Shaping a nanobody against ribonuclease VapC

An arginine in a helix near the end of the chain is the landmark of this site on ribonuclease VapC from Cyanophyceae. It lies between other arginines, beside a glutamine, and just before a tail rich in leucine. The binder is a 115-residue nanobody, numbered sequentially rather than by an antibody scheme. All structures and outcomes here express a computational model's judgment of the interface, and none is an experimental measurement.

Target sequence: MILIDSDILIDVLRNQQIAVERLLALSESETLAVGVVTQMELIVGCQNMSELRRVERLLSGFEIQDLTIDISRRAVDLLRTYRLSHGLLMADALIAATALVNQISFLTRNQRDYRFIDELELLPLL

Starting nanobody: QVQLVESGGGLVQAGGSLRLSCAASGFTDSFDNAAWYRQAPGKEREWVAAINYSGSSTKYADSVKGRFTISRDNAKNTVYLQMNSLKPEDTAVYYCYVYDRDTYWGQGTQVTVSA

Modelled complex:
Amino acid sequence: MILIDSDILIDVLRNQQIAVERLLALSESETLAVGVVTQMELIVGCQNMSELRRVERLLSGFEIQDLTIDISRRAVDLLRTYRLSHGLLMADALIAATALVNQISFLTRNQRDYRFIDELELLPLL
Amino acid sequence: QVQLVESGGGLVQAGGSLRLSCAASGFTDSFDNAAWYRQAPGKEREWVAAINYSGSSTKYADSVKGRFTISRDNAKNTVYLQMNSLKPEDTAVYYCYVYDRDTYWGQGTQVTVSA
């Protein structure tokens, strides 16, 4: 199972061929997942019902990873550890905590935002 | 400003080995994503191998699994492709690819595998 970050999903929504091909290739061998924080970010970015329906169609192919008590506590611990040293943001902490608690790999274009988090498995960008 | 320079290509007999290097310059610290692509004569460019920032996670095309190894040395800003058990089908121009906020390609290095 692979947790997919919003930056990749935004590229897919913009019909970028490389991003679409990457996800299709991964989906042949892996279950794709999206954290609920990423789902919220995509919904917040919609300006009309047409965009919302497109986001919902995209996400229908993904397993949504909800926030749990353990995820919320892990996100607080990540902020305690990395906020002052690396500027970790609240949304990024919740997303990283989702991957860590659920023991799943994480795919993002912006490895710089996460690569300092020990134990987080960052997949290479194809 | 940013430059990727491949080296280590050449002519080798089937069953032989080569090590490709890709030296990156123009980054202030270590770059994020790296990969190798190749393009055989008359074919489209295809992905070969990829590596994350730390080197802890790698992926390979099915055609090269078990024969090729991607690695990196972040102190030298360099990515490697160790190619073992080479086959004539591996004959191609090999390109270094880096994604770090933007996409960068090397100029390519020729690998020729003779029967």

The landmark is the target's Arg112. Target residues at the site are Arg109, Gln111, Arg112, Arg115 and the tail from Glu121 to Leu126; all residues numbered 101 or below belong to the binder. Each trial is compared with the parent, the best design up to that point.

Trial 1 is Asn33→Ile/Ile51→Tyr. Asn33, in CDR1, hydrogen-bonds to Gln111 and the backbone of Leu125, while Ile51, in CDR2, only grazes Pro124. The pair is predicted to diminish binding sharply, and no reliable pose emerges. Isoleucine cannot make the amide's hydrogen bonds, though the bulky tyrosine could also be responsible.

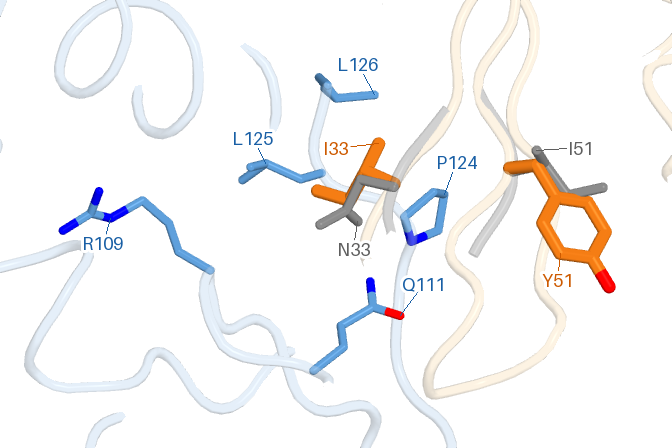
Asn33→Ile/Ile51→Tyr overlaid on the parent's pose near Gln111, Pro124 and Leu125, with old side chains gray, new ones orange and target residues blue. The close-ups each come from a single predicted structure, whose polar contacts are dashed; a bond that most other predictions lack is treated as absent in the text.

Trial 2, Asp32→Ser, alters a CDR1 residue that forms a salt bridge with Arg115, bonds to the Arg112 backbone and rests against Gln111 and Arg112. It is predicted to be neutral, so the parent stays. Serine keeps the Gln111 contact and hydrogen-bonds to Arg115, while neighboring contacts rearrange. A small polar group seems to suffice here.

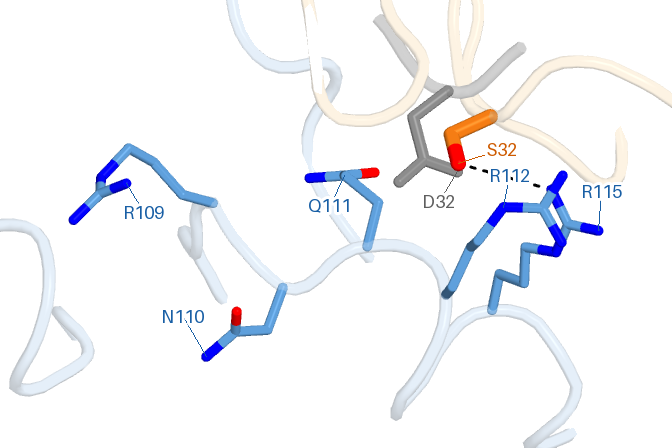
Asp32→Ser beside Gln111, Arg112 and Arg115.

Trial 3 combines Asn33→Tyr/Thr58→Ile. Asn33 links Gln111 to Leu125, and Thr58 of CDR2 has only a glancing contact with Pro124. The variant is predicted to bind far more weakly, and its position is uncertain. A ring may not fit where the amide sat, but the two effects cannot be separated.

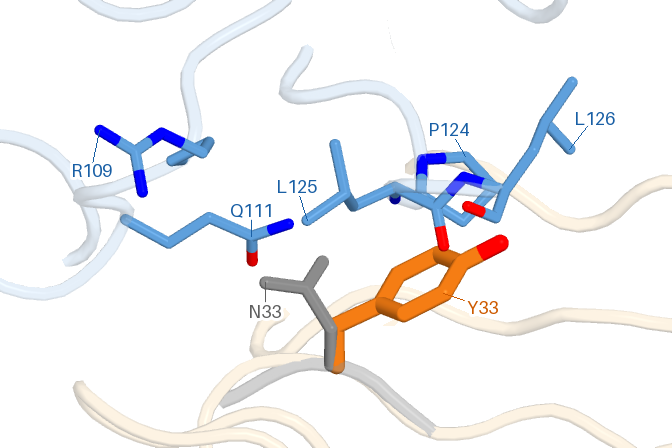
Asn33→Tyr overlaid on the parent's pose near Gln111 and Leu125.

In trial 4, Asn52→Tyr replaces a CDR2 residue that hydrogen-bonds to the Leu122 backbone and lies against Pro124. This is predicted to be strongly deleterious. The model finds no convincing pose, perhaps because tyrosine is too long to reach the backbone as asparagine does.

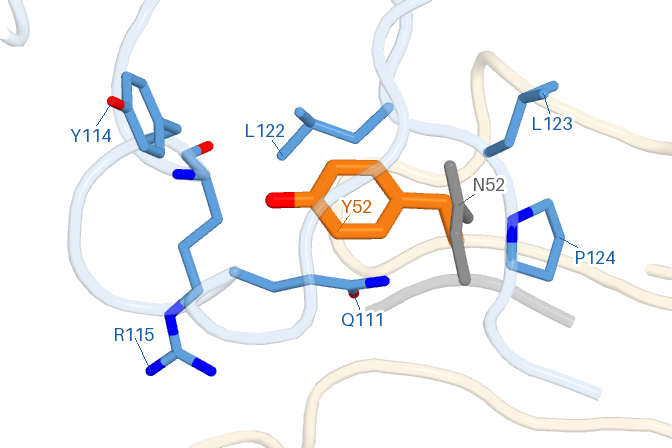
Asn52→Tyr near Leu122, Leu123 and Pro124.

Trial 5 is Asp100→Gly, at a CDR3 position that forms a salt bridge with Arg112. The replacement is predicted to diminish binding greatly and leaves no dependable pose. The lost charge pair is the likely cause, although glycine may also loosen the loop.

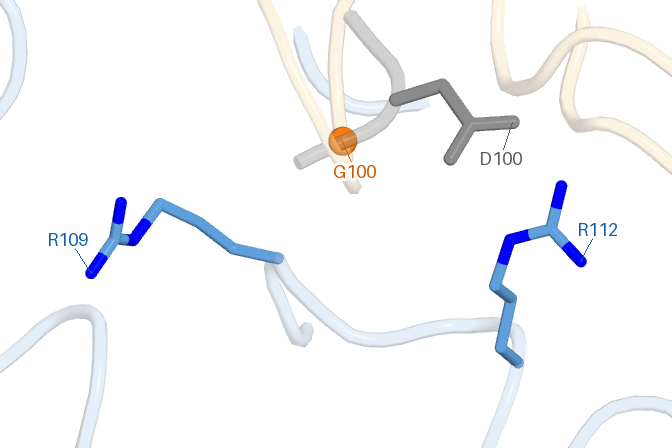
Asp100→Gly overlaid on the parent's pose near Arg109 and Arg112.

Trial 6 makes Ile51→Leu/Tyr99→Ser. Ile51 is marginal to the interface, whereas Tyr99 of CDR3 hydrogen-bonds to Arg109 and leans on both Arg109 and Leu125. Much weaker binding is predicted, without a trustworthy pose. Serine cannot span the distance the ring covers, a plausible explanation that this pair does not isolate.

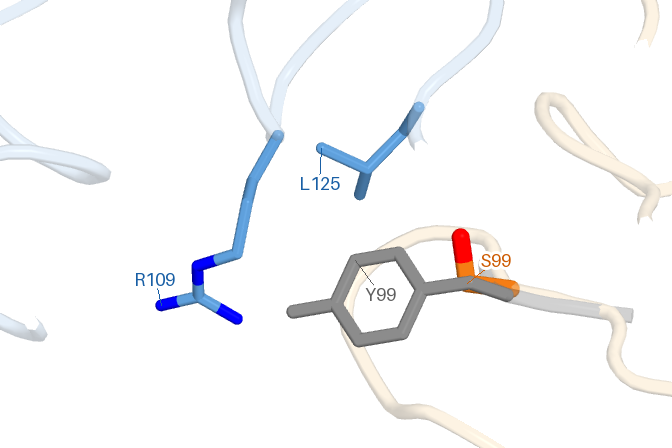
Tyr99→Ser near Arg109 and Leu125.

Trial 7, Ser57→Tyr, changes a CDR2 residue that just brushes the tail from Glu121 to Pro124. It is predicted to boost binding greatly, and the variant becomes the parent. The tyrosine lies against Glu121, Leu123 and Pro124, probably covering nonpolar surface that serine left exposed. Elsewhere, Tyr97 gains a hydrogen bond to the Leu125 backbone, while Asn33 loses its bond to Gln111.

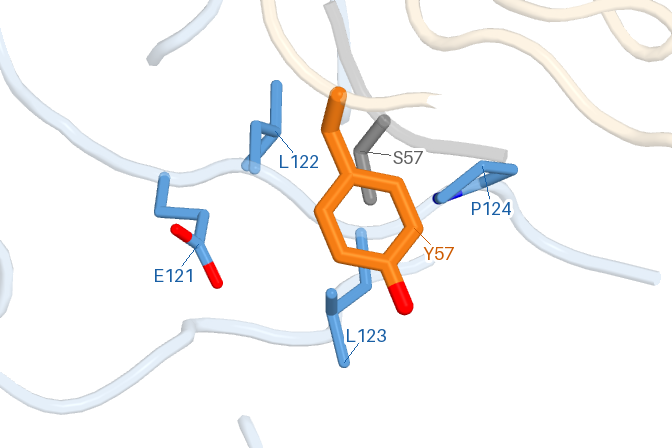
Ser57→Tyr alongside Glu121, Leu123 and Pro124.

Trial 8 is Asp32→Ser/Arg101→Gly. Asp32 pairs with Arg115 and touches Gln111, and Arg101 of CDR3 holds a positive charge close to Arg112. Together they are predicted to be beneficial, and both are carried forward. Ser32 hydrogen-bonds to Arg115, and Gly101 makes no lasting contact. Asp29 loses its salt bridges, but the backbones of Thr28 and Asp29 now bond to Arg112 and Arg115, respectively. Since Ser32 alone was neutral in an earlier parent, relief of charge repulsion is the likelier explanation.

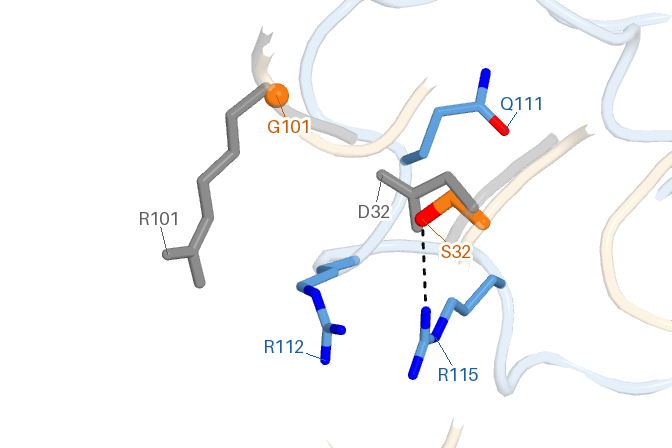
Asp32→Ser/Arg101→Gly near Gln111, Arg112 and Arg115.

Trial 9 joins Ala34→Gly/Tyr97→Phe. Ala34 of CDR1 has no persistent target contact, while Tyr97 of CDR3 touches Leu126 and bonds to the Leu125 backbone. This variant is predicted to bind more tightly and takes over as parent. Phe97 keeps the Leu126 contact, Gly34 stays clear of the target, and Asn33 regains its bond to Gln111. The hydroxyl appears dispensable, but neither replacement can be credited alone.

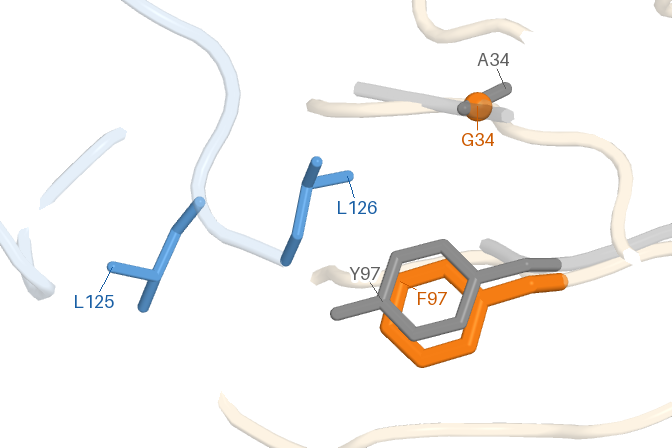
Ala34→Gly/Tyr97→Phe near Leu125 and Leu126.

In trial 10, Phe97→Val shrinks the side chain resting on Leu126. Predicted binding is essentially unchanged, and Phe97 is retained. Valine still meets Leu126, which trades Trp47 and Ala50 for Asn33, Ala35 and Tyr99 as neighbors. The terminal leucine seems able to settle against either hydrophobic shape.

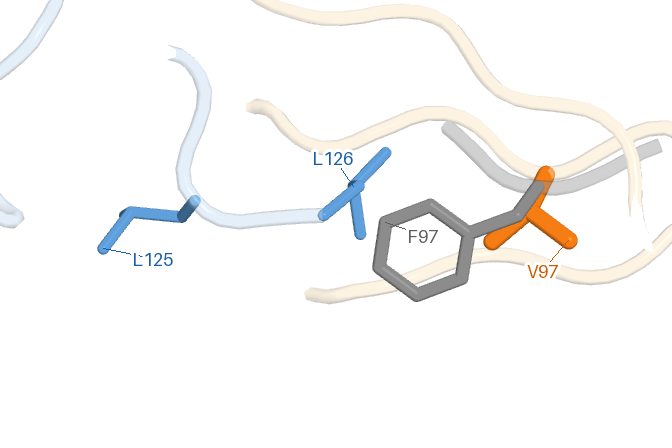
Phe97→Val near Leu125 and Leu126.

Trial 11 is Thr28→Trp/Asp100→Glu. Thr28 of CDR1 bonds to Arg112 through its backbone, and Asp100 now forms salt bridges with both Arg112 and Arg115. The combination is predicted to be highly deleterious, with no well-defined pose. Either a large indole or a longer acid could disturb the fit around Arg112.

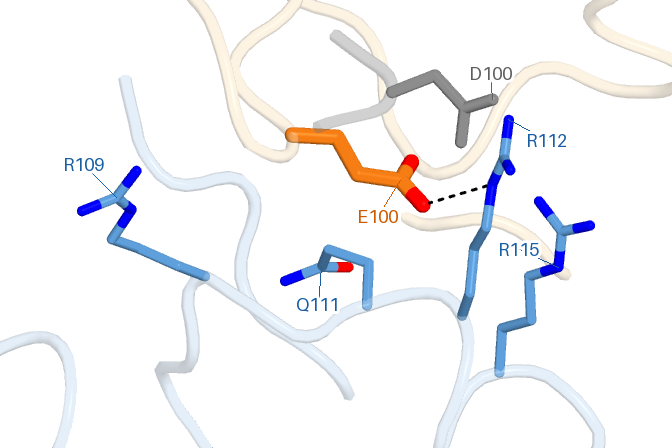
Asp100→Glu near Arg112 and Arg115.

Trial 12, Asn33→Asp/Asp100→Ser, changes the amide bonded to Gln111 and Leu125 along with the acid paired with Arg112 and Arg115. The design is predicted to bind much more weakly and cannot be placed with confidence. Net charge is preserved, which suggests that the location of the acid matters. Aspartate also lacks asparagine's hydrogen-bond donor, so either change could be responsible.

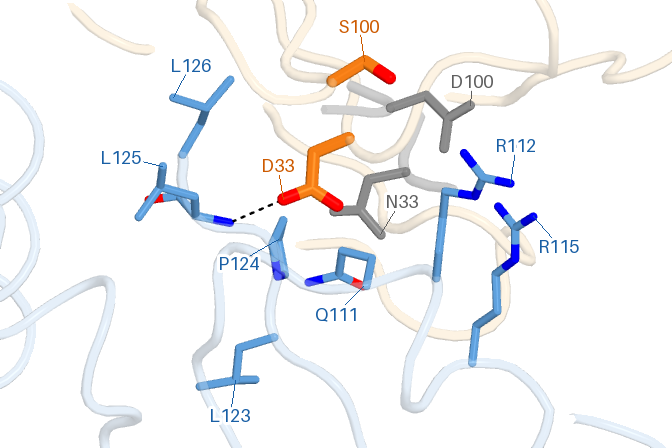
Asn33→Asp/Asp100→Ser near Gln111, Arg112, Arg115 and Leu125.

Trial 13 makes Tyr57→His, at the ring lying on Glu121, Leu123 and Pro124. This is predicted to diminish binding. Of those partners histidine keeps only Leu123, and Phe97 loses touch with Leu126. Like the original serine, the smaller, more polar ring probably covers too little of the tail.

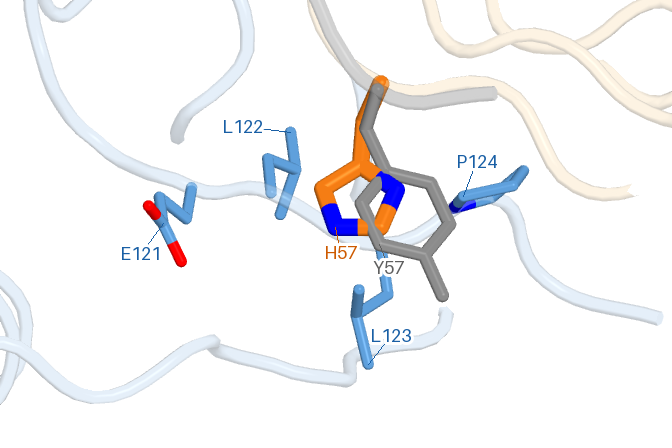
Tyr57→His alongside Glu121, Leu123 and Pro124.

Trial 14 is Asp100→Glu alone, lengthening the acid that bridges Arg112 and Arg115. The change is predicted to be deleterious. Glutamate keeps both salt bridges, and Asp29 regains one with Arg112, but the backbone bonds from Thr28 and Ser30 to Arg112 and from Asp29 to Arg115 disappear. The extra methylene may shift the arginines relative to CDR1, so matching the charge is apparently not enough.

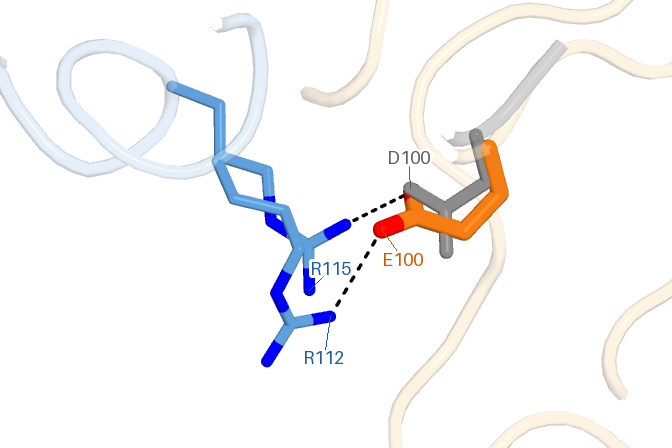
Asp100→Glu beside Arg112 and Arg115.

Trial 15 pairs Ser32→Tyr/Phe97→Ala. Ser32 touches Gln111 and bonds to Arg115, and Phe97 supports Leu126. A steep fall in binding is predicted, and the pose is unresolved. Tyrosine may crowd a spot that accepts serine or aspartate, or alanine may offer Leu126 too little surface.

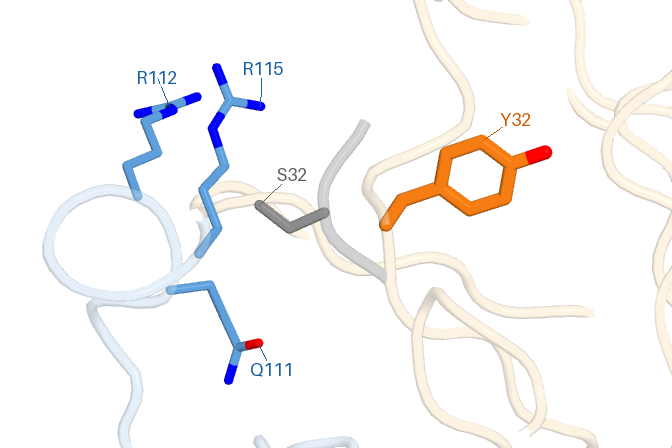
Ser32→Tyr near Gln111, Arg112 and Arg115.

In trial 16, Phe27→Tyr/Tyr53→Thr changes a CDR1 residue that skims Arg112 and a CDR2 ring lying against Arg115. The pair is predicted to diminish binding severely, and no credible pose results. Aromatic rings suit arginine's flat charged group, so losing Tyr53 may be costly, though Tyr27 is not cleared.

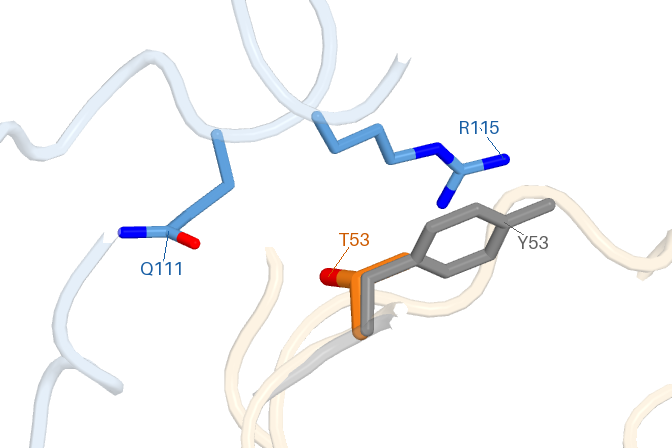
Tyr53→Thr overlaid on the parent's pose near Gln111 and Arg115.

Trial 17 is Tyr99→Phe/Asp100→Glu. Tyr99 bonds to the Arg109 backbone and contacts Arg109, Gln111 and Leu125, while Asp100 holds Arg112 and Arg115. The variant is predicted to bind far more weakly. Phe99 keeps Gln111 and Leu125 but loses Arg109; Glu100 keeps its salt bridges, and Thr28 again loses its bond to Arg112. Because Glu100 alone cost less in the same parent, the Tyr99 hydroxyl probably contributes.

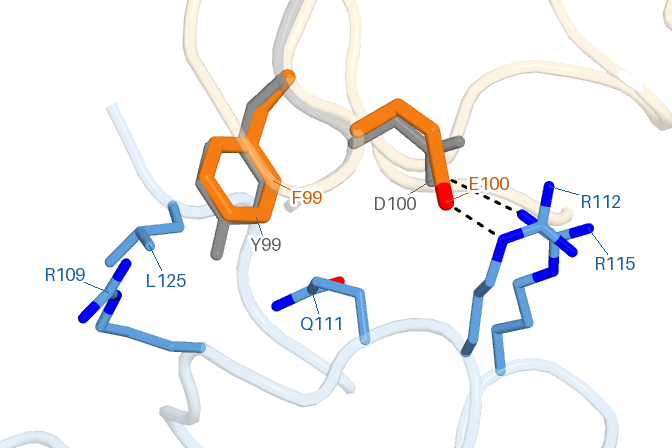
Tyr99→Phe/Asp100→Glu near Arg109, Arg112, Arg115 and Leu125.

The best design overall comes from trial 9 and carries Asp32→Ser/Ala34→Gly/Ser57→Tyr/Tyr97→Phe/Arg101→Gly. It is predicted to bind much more tightly than the starting nanobody, with a confidently modelled interface.

Final nanobody: QVQLVESGGGLVQAGGSLRLSCAASGFTDSFSNGAWYRQAPGKEREWVAAINYSGSYTKYADSVKGRFTISRDNAKNTVYLQMNSLKPEDTAVYYCFVYDGDTYWGQGTQVTVSA

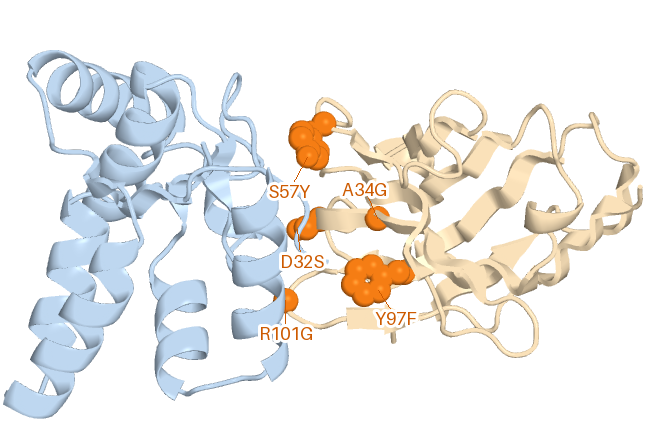
The final complex, with the target pale blue, the binder pale orange and side chains that differ from the start as orange spheres.

At the target's arginines, the predictions favor a short acid at binder position 100, reaching Arg112 and Arg115 while the backbone of residues 28 to 30 also bonds to them. They favor a small polar residue at 32 and, less certainly, Tyr53 against Arg115 and no positive charge at 101. Tyr99 appears to need both ring and hydroxyl to connect Arg109 with Leu125.

Along the target's tail, the predictions favor tyrosine at 57 over Leu123 and Pro124, and a hydrophobic residue such as phenylalanine or valine at 97 against Leu126. Asparagine is preferred at 52 for the Leu122 backbone, and probably at 33 for Gln111 and Leu125, although position 33 was only changed in pairs. The changes to avoid are removing or lengthening the acid at 100, shrinking the ring at 57, and putting bulky side chains in place of those two asparagines.